The target is the MsrB domain of peptide methionine sulfoxide reductase MsrA/MsrB from Vibrio cholerae serotype O1.

Target sequence: DEQIRAKLTSLQYKVTQRDGTERPFDNEYWDNKEEGIYVDIVSGEPLFSSTDKYDSKTGWPSFTQPLNSSYIVTKDDNSLFYTRTEVRSRFADSHLGHVFNDGPAPTGLRYCMNSAAMRFIPK

Starting antibody Fv, numbered sequentially along each chain: VH: QVQLVQSGAEVKKPGASVKVSCKASGYAFTAFVINWVRQAPGQGLEWMGWILTLIGKTDYAQKVQGRVTMTADTSTSTAYMDLRSLRSDDTAVYYCARSDIRSTSPYFDVWGQGTTVTVSS VL: DIVMTQTPLSLSVTPGQPASISCKSSQSLVNKHGNNVLYWYLQKPGQPPQLLIYEASYRWSGVPDRFSGSGSGTDFTLKISRVEAEDVGIYYCMQTLQMPFTFGQGTKVEIK

Folding the sequences together gives this model.
């Protein structure tokens, strides 16, 4: 925990290690349209591709599917509003965000991610 | 520009109903919860309930349970709060405020301008 | 219900001087993730409340750094290092750990 805290900004730590959520429309990648991939901020494991990114109009970066599902873990996450599906990275066990069933075809999925949990690597 | 714009002031008699609207713009309406908060003259803030706009699920504060109905129209991005059987102590400014659906611990980041409801005989 | 108690209920502050507001909850506001579920709002005259501090200590976007929040568990503090005329209004703490969501009574801050 101290090693991770030393490597991350306060916001990155809060999001990945304390399951925090970033502000909508006020985060690094919500409107990023550059080609490339998104990797876990802690481990560098590949998570999402720009080719799966779309504008959900939510103010957070949104993806229709992961780059490679073997780096993604999901689990139930109860909140005051309803049970959500949390998304975590497999190896770093970073909190990444949530996945919803209101995404576009063909997957129908919206992976709603925190920018602070990821680092963008341009093509 | 993210904003919540509420309907205008209302004057009602005891026993009547009032329906306040809250129109959202600048963001994906169904990605956020709408809360309703009221403030009696010279008093503090009192949470009344929320509606999960995505599916219409609601939860109400006990003090207004049975008298309030909160609805949402996703086609117009508008939330409504209908308070029935009005009493003089329902006189207040009524606010809508949003919370993001992903937040485990909700906070109210954008508020409507408020709607004054006066209940007098 | 979680009761939120603010002190003082009213402050008169000389411009440029610090101000401090206490908020105490009837039970711990720490959630299962270790976060303090406590928020500070400012309601300026004639305006809706605006978010200042989220999760006890993090400033919201656009909030001047003279505002700071601290505390954990049941005891929380909002500090204004140098009060300015635009800081006049009523400050509220709020918890959303559990429903019903509850606010403190408010602290009115005035310039003398």
């Amino acid at each position: 925990d101290e090693q991770i805290r030393a490597k991350l900004t306060s916001l990155q730590y809060k999001v990945t290690q304390r399951d925090g959520t970033e502000r909508p429309f006020d985060n690094e990648y919500w409107d990023n349209k550059e080609e490339g991939i998104y990797v876990d901020i802690v481990s560098g494991e590949p998570l999402f591709s720009s080719t799966d990114k779309y504008d959900s109009k939510t103010g957070w970066p949104s993806f229709t599917q992961p780059l490679n599902s073997s780096y993604i873990v999901t689990k139930d996450d109860n909140s005051l509003f309803y049970t959500r599906t949390e998304v975590r990275s497999r190896f770093a066990d970073s909190h990444l965000g949530h996945v919803f069933n209101d995404g576009p075809a063909p997957t129908g999925l919206r992976y709603c991610m925190n920018s602070a949990a990821m680092r963008f690597i341009p093509k | 520009q993210v904003q919540l714009v509420q309907s205008g002031a209302e004057v009602k008699k005891p026993g009547a109903s009032v329906k306040v609207s809250c129109k959202a713009s600048g963001y994906a309406f169904t990605a956020f919860v709408i809360n309703w908060v009221r403030q009696a003259p010279g008093q503090g803030l009192e949470w009344m309930g929320w509606i999960l706009t995505l599916i219409g699920k609601t939860d109400y504060a006990q003090k207004v349970q049975g008298r309030v109905t909160m609805t949402a129209d996703t086609s117009t991005s508008t939330a409504y709060m209908d308070l029935r059987s009005l009493r003089s102590d329902d006189t207040a400014v009524y606010y809508c405020a949003r919370s993001d659906i992903r937040s485990t611990s909700p906070y109210f980041d954008v508020w409507g301008q408020g709607t004054t409801v006066t209940v007098s005989s | 219900d979680i009761v939120m108690t603010q002190t003082p209920l009213s402050l008169s502050v000389t411009p440029g001087q610090p101000a401090s507001i206490s908020c105490k909850s009837s039970q711990s506001l720490v959630n299962k993730h270790g976060n303090n579920v406590l928020y500070w709002y400012l309601q300026k005259p004639g305006q809706p409340p605006q978010l200042l501090i989220y999760e006890a200590s993090y400033r919201w976007s656009g909030v001047p750094d003279r505002f700071s929040g601290s505390g954990s568990g049941t005891d929380f503090t909002l500090k204004i290092s140098r009060v300015e005329a635009e800081d006049v209004g009523i400050y509220y703490c709020m918890q959303t750990l559990q429903m019903p969501f509850t606010f403190g009574q408010g602290t009115k801050v005035e310039i003398k």

All structures and binding effects described here come from computation, not experiment.

The first mutant combines VH L52N, VH D100Y and VL M99L, and comes out behind the starting design in the prediction. Neither antibody is placed reliably on the target, so no contact can explain the effect of these changes to CDR-H2, CDR-H3 and CDR-L3. The starting sequence remains the working design.

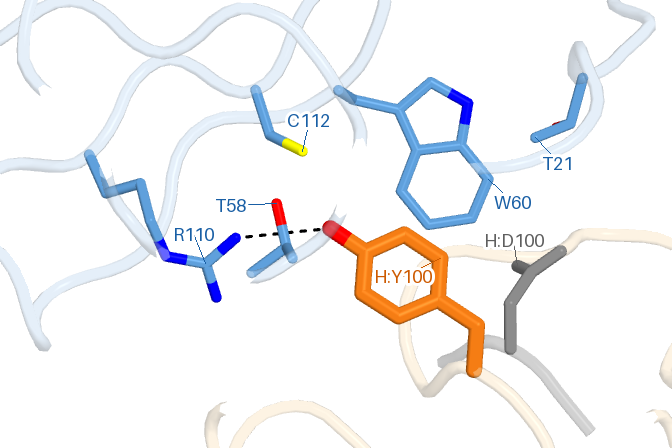
VH D100Y near target T21, T58, W60 and R110, with the old side chain gray, the new one orange and target residues blue. Here and below, any dashes link polar atoms that lie close in one sampled model; the discussion ignores those that don't recur across predictions.

VH A28N leaves the prediction essentially unchanged. A polar amide replaces a methyl group in CDR-H1, but the binding mode stays uncertain and the mutation is not kept.

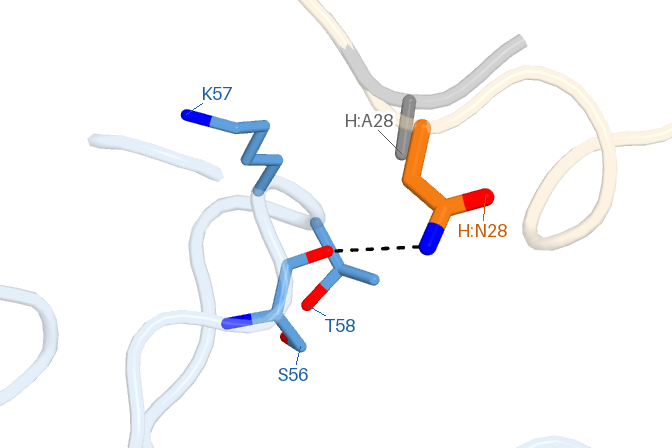
VH A28N beside target S56, K57 and T58.

With VH A28Y, VL W60Y and VL F101M, the modelled interface deteriorates. CDR-H1 gains an aromatic ring, CDR-L2 takes a smaller one and CDR-L3 loses one. No dependable pose shows which change matters, and all are dropped.

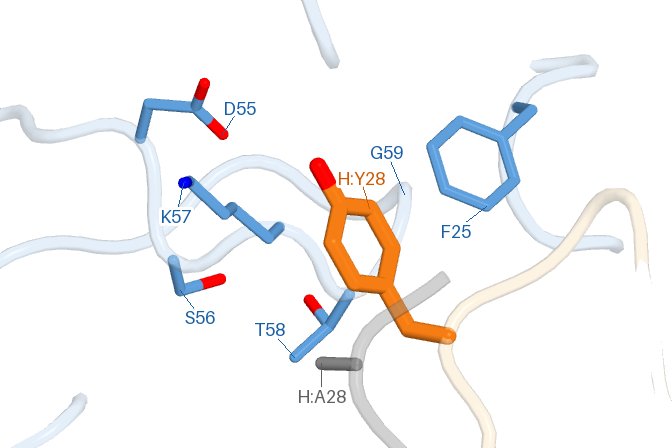
VH A28Y with target F25 and the stretch from D55 to G59.

VH D100Y alone comes out about level with the working design. Exchanging this CDR-H3 carboxylate for an aromatic ring does not settle the antibody on the target in this background, and the mutant is set aside.

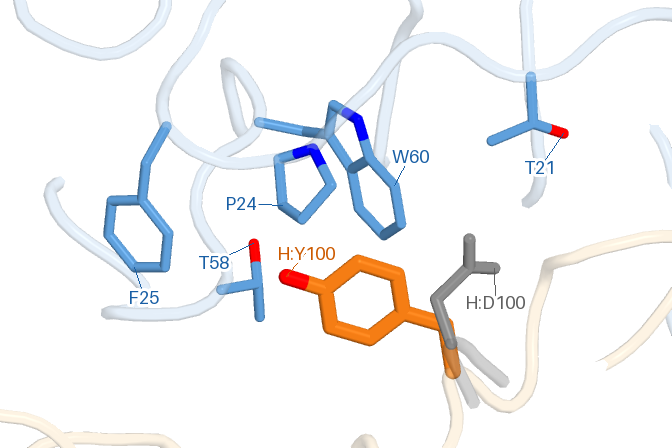
VH D100Y among target T21, P24, F25, T58 and W60.

A mutant carrying VH W50V, VL T96I and VL Q98L falls behind in the prediction and is discarded. It removes a large ring from CDR-H2 and makes CDR-L3 more hydrophobic, but its placement is too uncertain for a structural explanation.

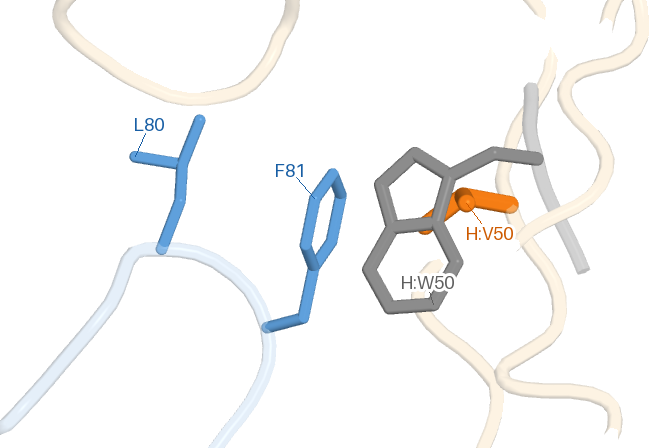
VH W50V next to target L80 and F81.

Together, VL H33Y, N35D and T96S make no appreciable difference to the prediction. The new phenol and negative charge in CDR-L1, with a smaller side chain in CDR-L3, leave the pose unresolved, and the working design stands.

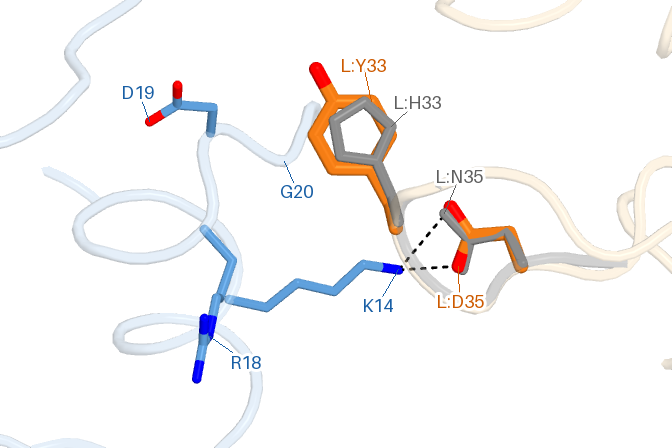
VL H33Y and N35D near target K14, R18, D19 and G20, with the old binder laid onto the new pose.

VH Y27E with VL R59W and W60D comes out behind in the prediction. These mutations make CDR-H1 and CDR-L2 more negative, but without a trustworthy pose the loss cannot be tied to charge or to any contact. None is retained.

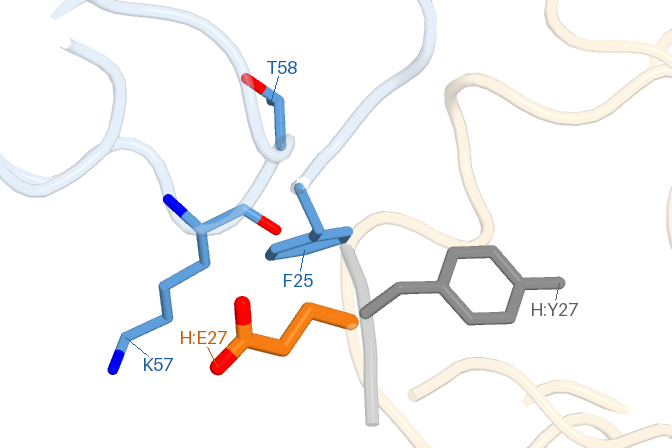
VH Y27E with target F25, K57 and T58.

On introducing VL N35E, the modelled interface deteriorates. A longer, acidic side chain at this CDR-L1 position yields no defined binding mode, so the cause is unclear and asparagine stays.

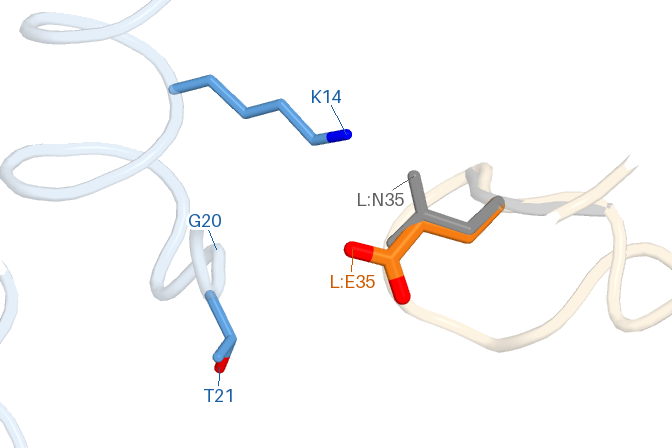
VL N35E near target K14, G20 and T21, with the old binder superposed on the new pose.

VL N35Y comes out ahead in the prediction, and the antibody now adopts a well-defined pose. The tyrosine lies against the helical target residues K14 and R18 and hydrogen-bonds to their backbone. Lysine and arginine have long aliphatic stems, so a plausible reading is that the ring covers these while its hydroxyl reaches the main chain, a combination that asparagine and the acidic residues cannot offer. This mutant becomes the working design.

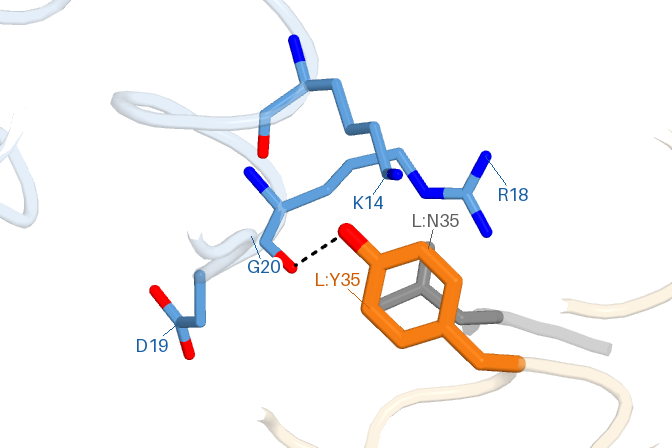
VL N35Y with target K14, R18, D19 and G20.

Combining VH W50L with VL Y54D and Y58R leaves the modelled interface on a par with the working design. VH L50 still contacts target F81, and framework residue VL D54 replaces packing against target R23 with a salt bridge. In CDR-L2, however, VL R58 puts a positive charge near target K14 and R23, where tyrosine had rested against K14. CDR-H3 also loses backbone hydrogen bonds to target T21 and R84, while VH T30 gains a bond to target D102. Gains and losses may cancel, and the mutant is not adopted.

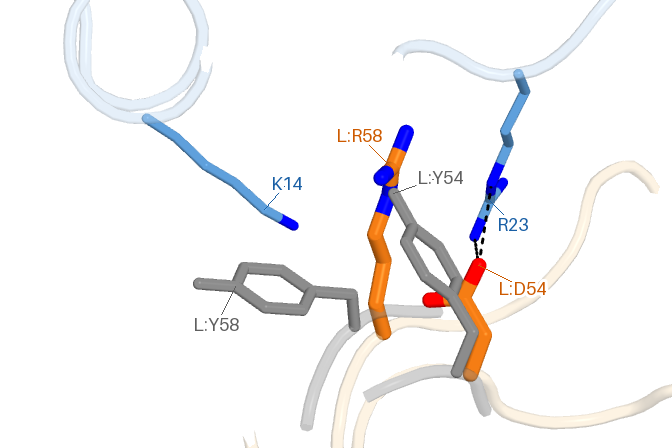
VL Y58R and Y54D with target K14 and R23.

With VH R102N, the modelled interface improves. The CDR-H3 arginine had contacted target T21, W60, F100 and C112 and hydrogen-bonded to target N114. Asparagine keeps the backbone hydrogen bonds to target T21 and R84 and the packing against W60 and F100, while VL K32 gains a salt bridge to target D77. Since the shorter residue touches less, the benefit may come from removing a charge from a partly aromatic pocket. The mutation is carried forward.

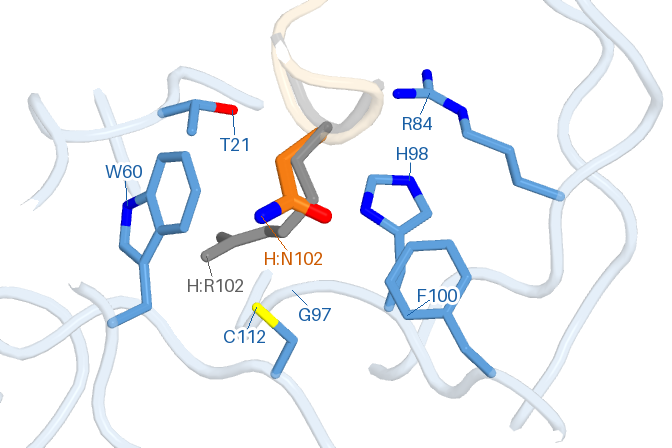
VH R102N among target T21, W60, R84, H98, F100 and C112.

The mutant with VH V33L, VH D100Y and VL H33F comes out slightly ahead in the prediction. The pose shifts, and VH residue 33, in CDR-H1, moves from target F81 to Y82. VH Y100 reaches target P24 as well as W60, which the aspartate already touched. VL F33 gives up the histidine's hydrogen bonds to target R18 and D19 and lies against D19 and S79. Elsewhere, VH T30 gains a hydrogen bond to target D102 as VH A28 loses its bond to target K57. Added nonpolar contact may narrowly outweigh the losses, though no single mutation can be credited. All three enter the working design.

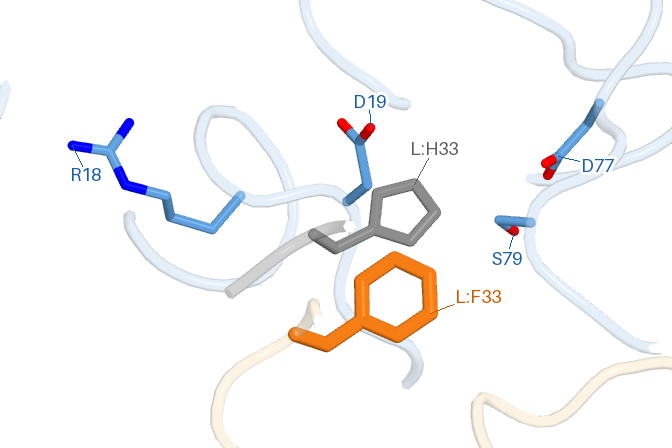
VL H33F with target R18, D19, D77 and S79.

VH Y107L drops behind in the prediction and is not kept. This CDR-H3 tyrosine only grazes target P24, and leucine makes no lasting contact. Despite some new hydrogen bonds elsewhere, VH S103 loses its backbone bond to target R84 and VL Y58 leaves target R23. The ring may therefore matter indirectly, by supporting the loop.

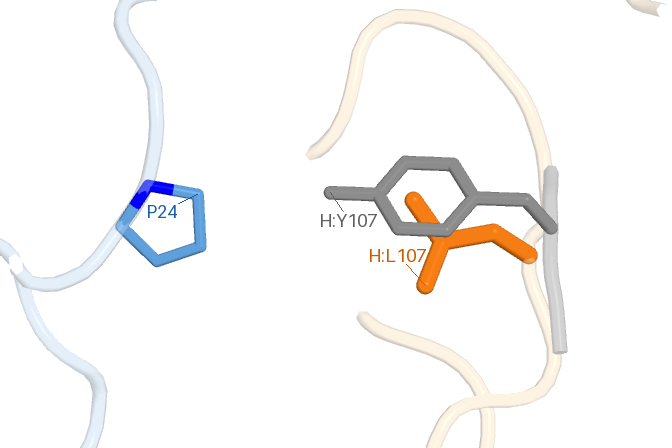
VH Y107L beside target P24.

When VH A28N, VH N102G and VL N36I are combined, the modelled interface deteriorates sharply. VH N28 hydrogen-bonds to the backbone of target D102, whereas alanine had skimmed target S56 to T58, and VH T30 loses its hold on D102. VH G102 forms a backbone bond to target R84 but forfeits the asparagine's bond to target H98 and its packing against W60, F100 and C112. VL residue 36 has no persistent target contact in either form. The loss cannot be assigned to one mutation, and the working design is unchanged.

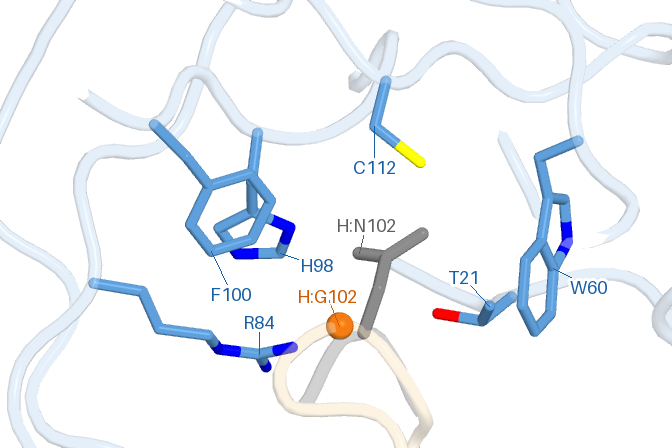
VH N102G with target T21, W60, R84, H98, F100 and C112.

VH I55Q, VH N102G and VL Y54D together edge slightly ahead in the prediction. VH residue 55, in CDR-H2, has no stable target contact before or after. VH G102 again gives up the pocket contacts and only brushes target T21, L80 and R84. VL D54 trades the tyrosine's hydrogen bond and packing with target R23 for a salt bridge. As the pose shifts, VH A28 regains its main-chain bond to target K57, while VH T30 and L33 leave target D102 and Y82. The charge pair may offset the vacated pocket, although it is not tested alone. The working design takes on all three mutations.

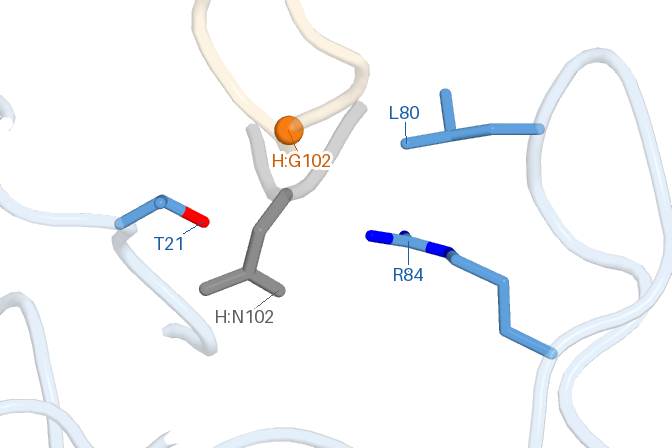
VH N102G near target T21, L80 and R84, with the old binder laid onto the new pose.

VH G102F brings no clear change in the prediction. Where glycine made only glancing contact, phenylalanine fills the pocket lined by target T21, W60, G97, H98, F100 and C112 to N114, and its backbone bonds to target R84. The pose shifts, however, taking VH A28 away from target K57 and T58 and returning VH T30 to target D102. Filling the pocket apparently trades one set of contacts for another, and glycine is retained.

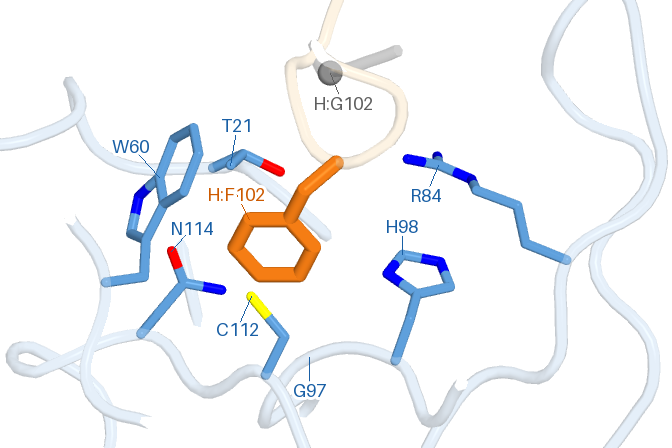
VH G102F among target T21, W60, R84, H98, C112 and N114, with the old binder superposed on the new pose.

The reversion VH Y100D comes out far behind in the prediction. Aspartate still touches target W60 but loses target P24, and in the shifted pose VH A28 parts from target K57 and T58. An aromatic ring probably suits the proline and tryptophan surfaces much better than a carboxylate does. Because VH D100Y made no difference to the starting design, its value seems to depend on the rest of the interface being in place. Tyrosine stays.

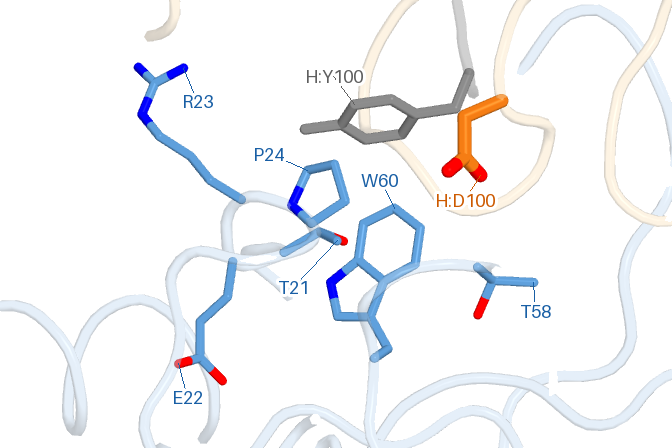
VH Y100D with target T21 to P24, T58 and W60.

With VH A28N, VL Y35D and VL M99L, the modelled interface deteriorates markedly. VH N28 loses the alanine's main-chain bond to target K57 and its close fit against K57 and T58. VL D35 forms a salt bridge with target K14, but sacrifices the ring's packing against target K14 and R18 and its bond to the R18 backbone. VL L99 contacts target F81 just as methionine did. The first two changes are the likelier causes, though neither is isolated, and the mutant is rejected.

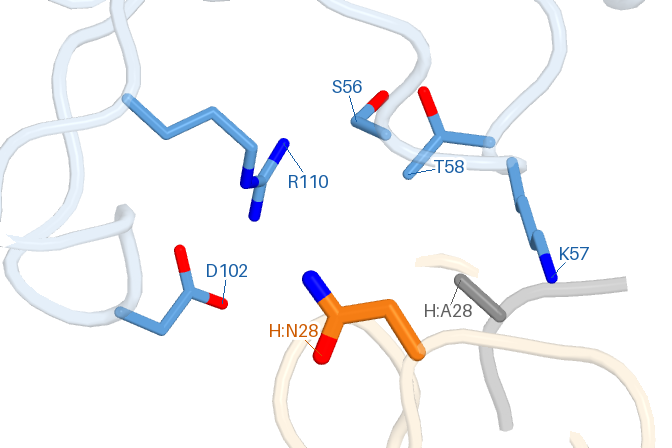
VH A28N with target S56, K57, T58, D102 and R110.

VH Y107F with VL Y35D and M99L also falls far behind in the prediction and is not adopted. VH residue 107 remains peripheral, skimming target P24 instead of R23, and VL L99 keeps contact with target F81. VL D35 again exchanges the tyrosine's contacts for a salt bridge to target K14, and the pose shifts, detaching the unmutated VH A28 from target K57 and T58. Loss of VL Y35 is the most plausible cause shared with the preceding mutant, but VL M99L is present in both and cannot be excluded.

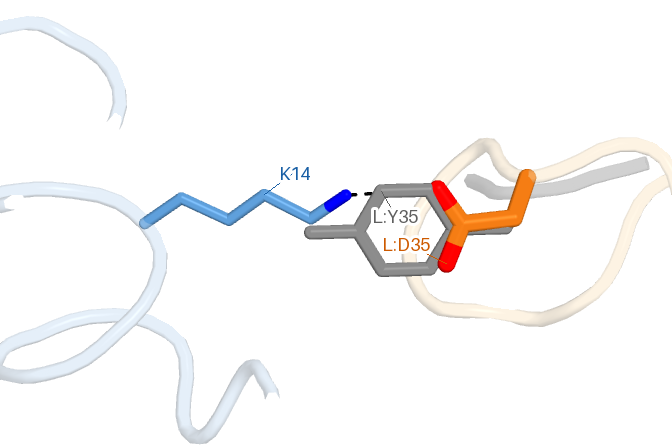
VL Y35D beside target K14, with the old binder laid onto the new pose.

The best design overall carries VH V33L, I55Q, D100Y and R102G with VL H33F, N35Y and Y54D. It comes out far ahead of the starting design in the prediction, and its interface is modelled with confidence.

Final sequence: VH: QVQLVQSGAEVKKPGASVKVSCKASGYAFTAFLINWVRQAPGQGLEWMGWILTLQGKTDYAQKVQGRVTMTADTSTSTAYMDLRSLRSDDTAVYYCARSYIGSTSPYFDVWGQGTTVTVSS VL: DIVMTQTPLSLSVTPGQPASISCKSSQSLVNKFGYNVLYWYLQKPGQPPQLLIDEASYRWSGVPDRFSGSGSGTDFTLKISRVEAEDVGIYYCMQTLQMPFTFGQGTKVEIK

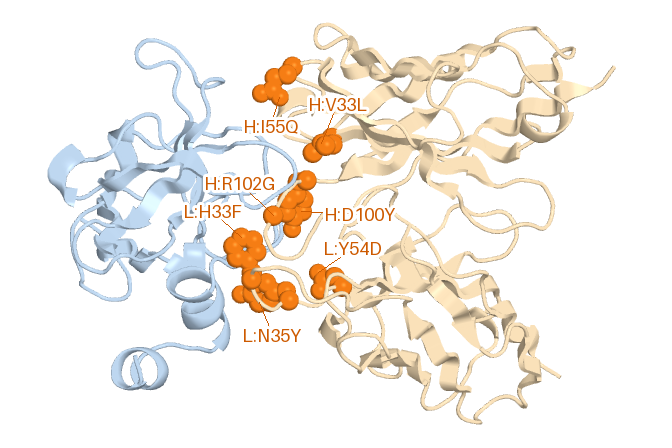
The whole final complex, with the target pale blue, the binder pale orange and side chains that differ from the start as orange spheres.

The predictions most clearly favor two tyrosines, each supported by a single mutation: VL Y35 against target K14 and R18, with a hydrogen bond to the backbone, and VH Y100 against target P24 and W60. In the final model, nonpolar side chains also surround the target loop from S79 to Y82. VH W50, I101 and P106 and VL M99 and F101 meet target F81, VH L52 meets Y82, and VL F33 covers S79 and L80. Acidic VL D54 and E55 pair with target R23 and K14, respectively, while a small VH A28 bonds to the main chain of target K57 and VH S103 to that of target D19 and T21. These supporting roles rest on modelled contacts more than on isolated mutations.

At VH 102, the predictions favor an uncharged residue over arginine, with no evident reward for filling the pocket. They argue against an acidic residue at VL 35, even where it can form a salt bridge, against aspartate at VH 100 once the pose is established, and against exchanging the ring at VH 107 for leucine, however little of the target that ring touches.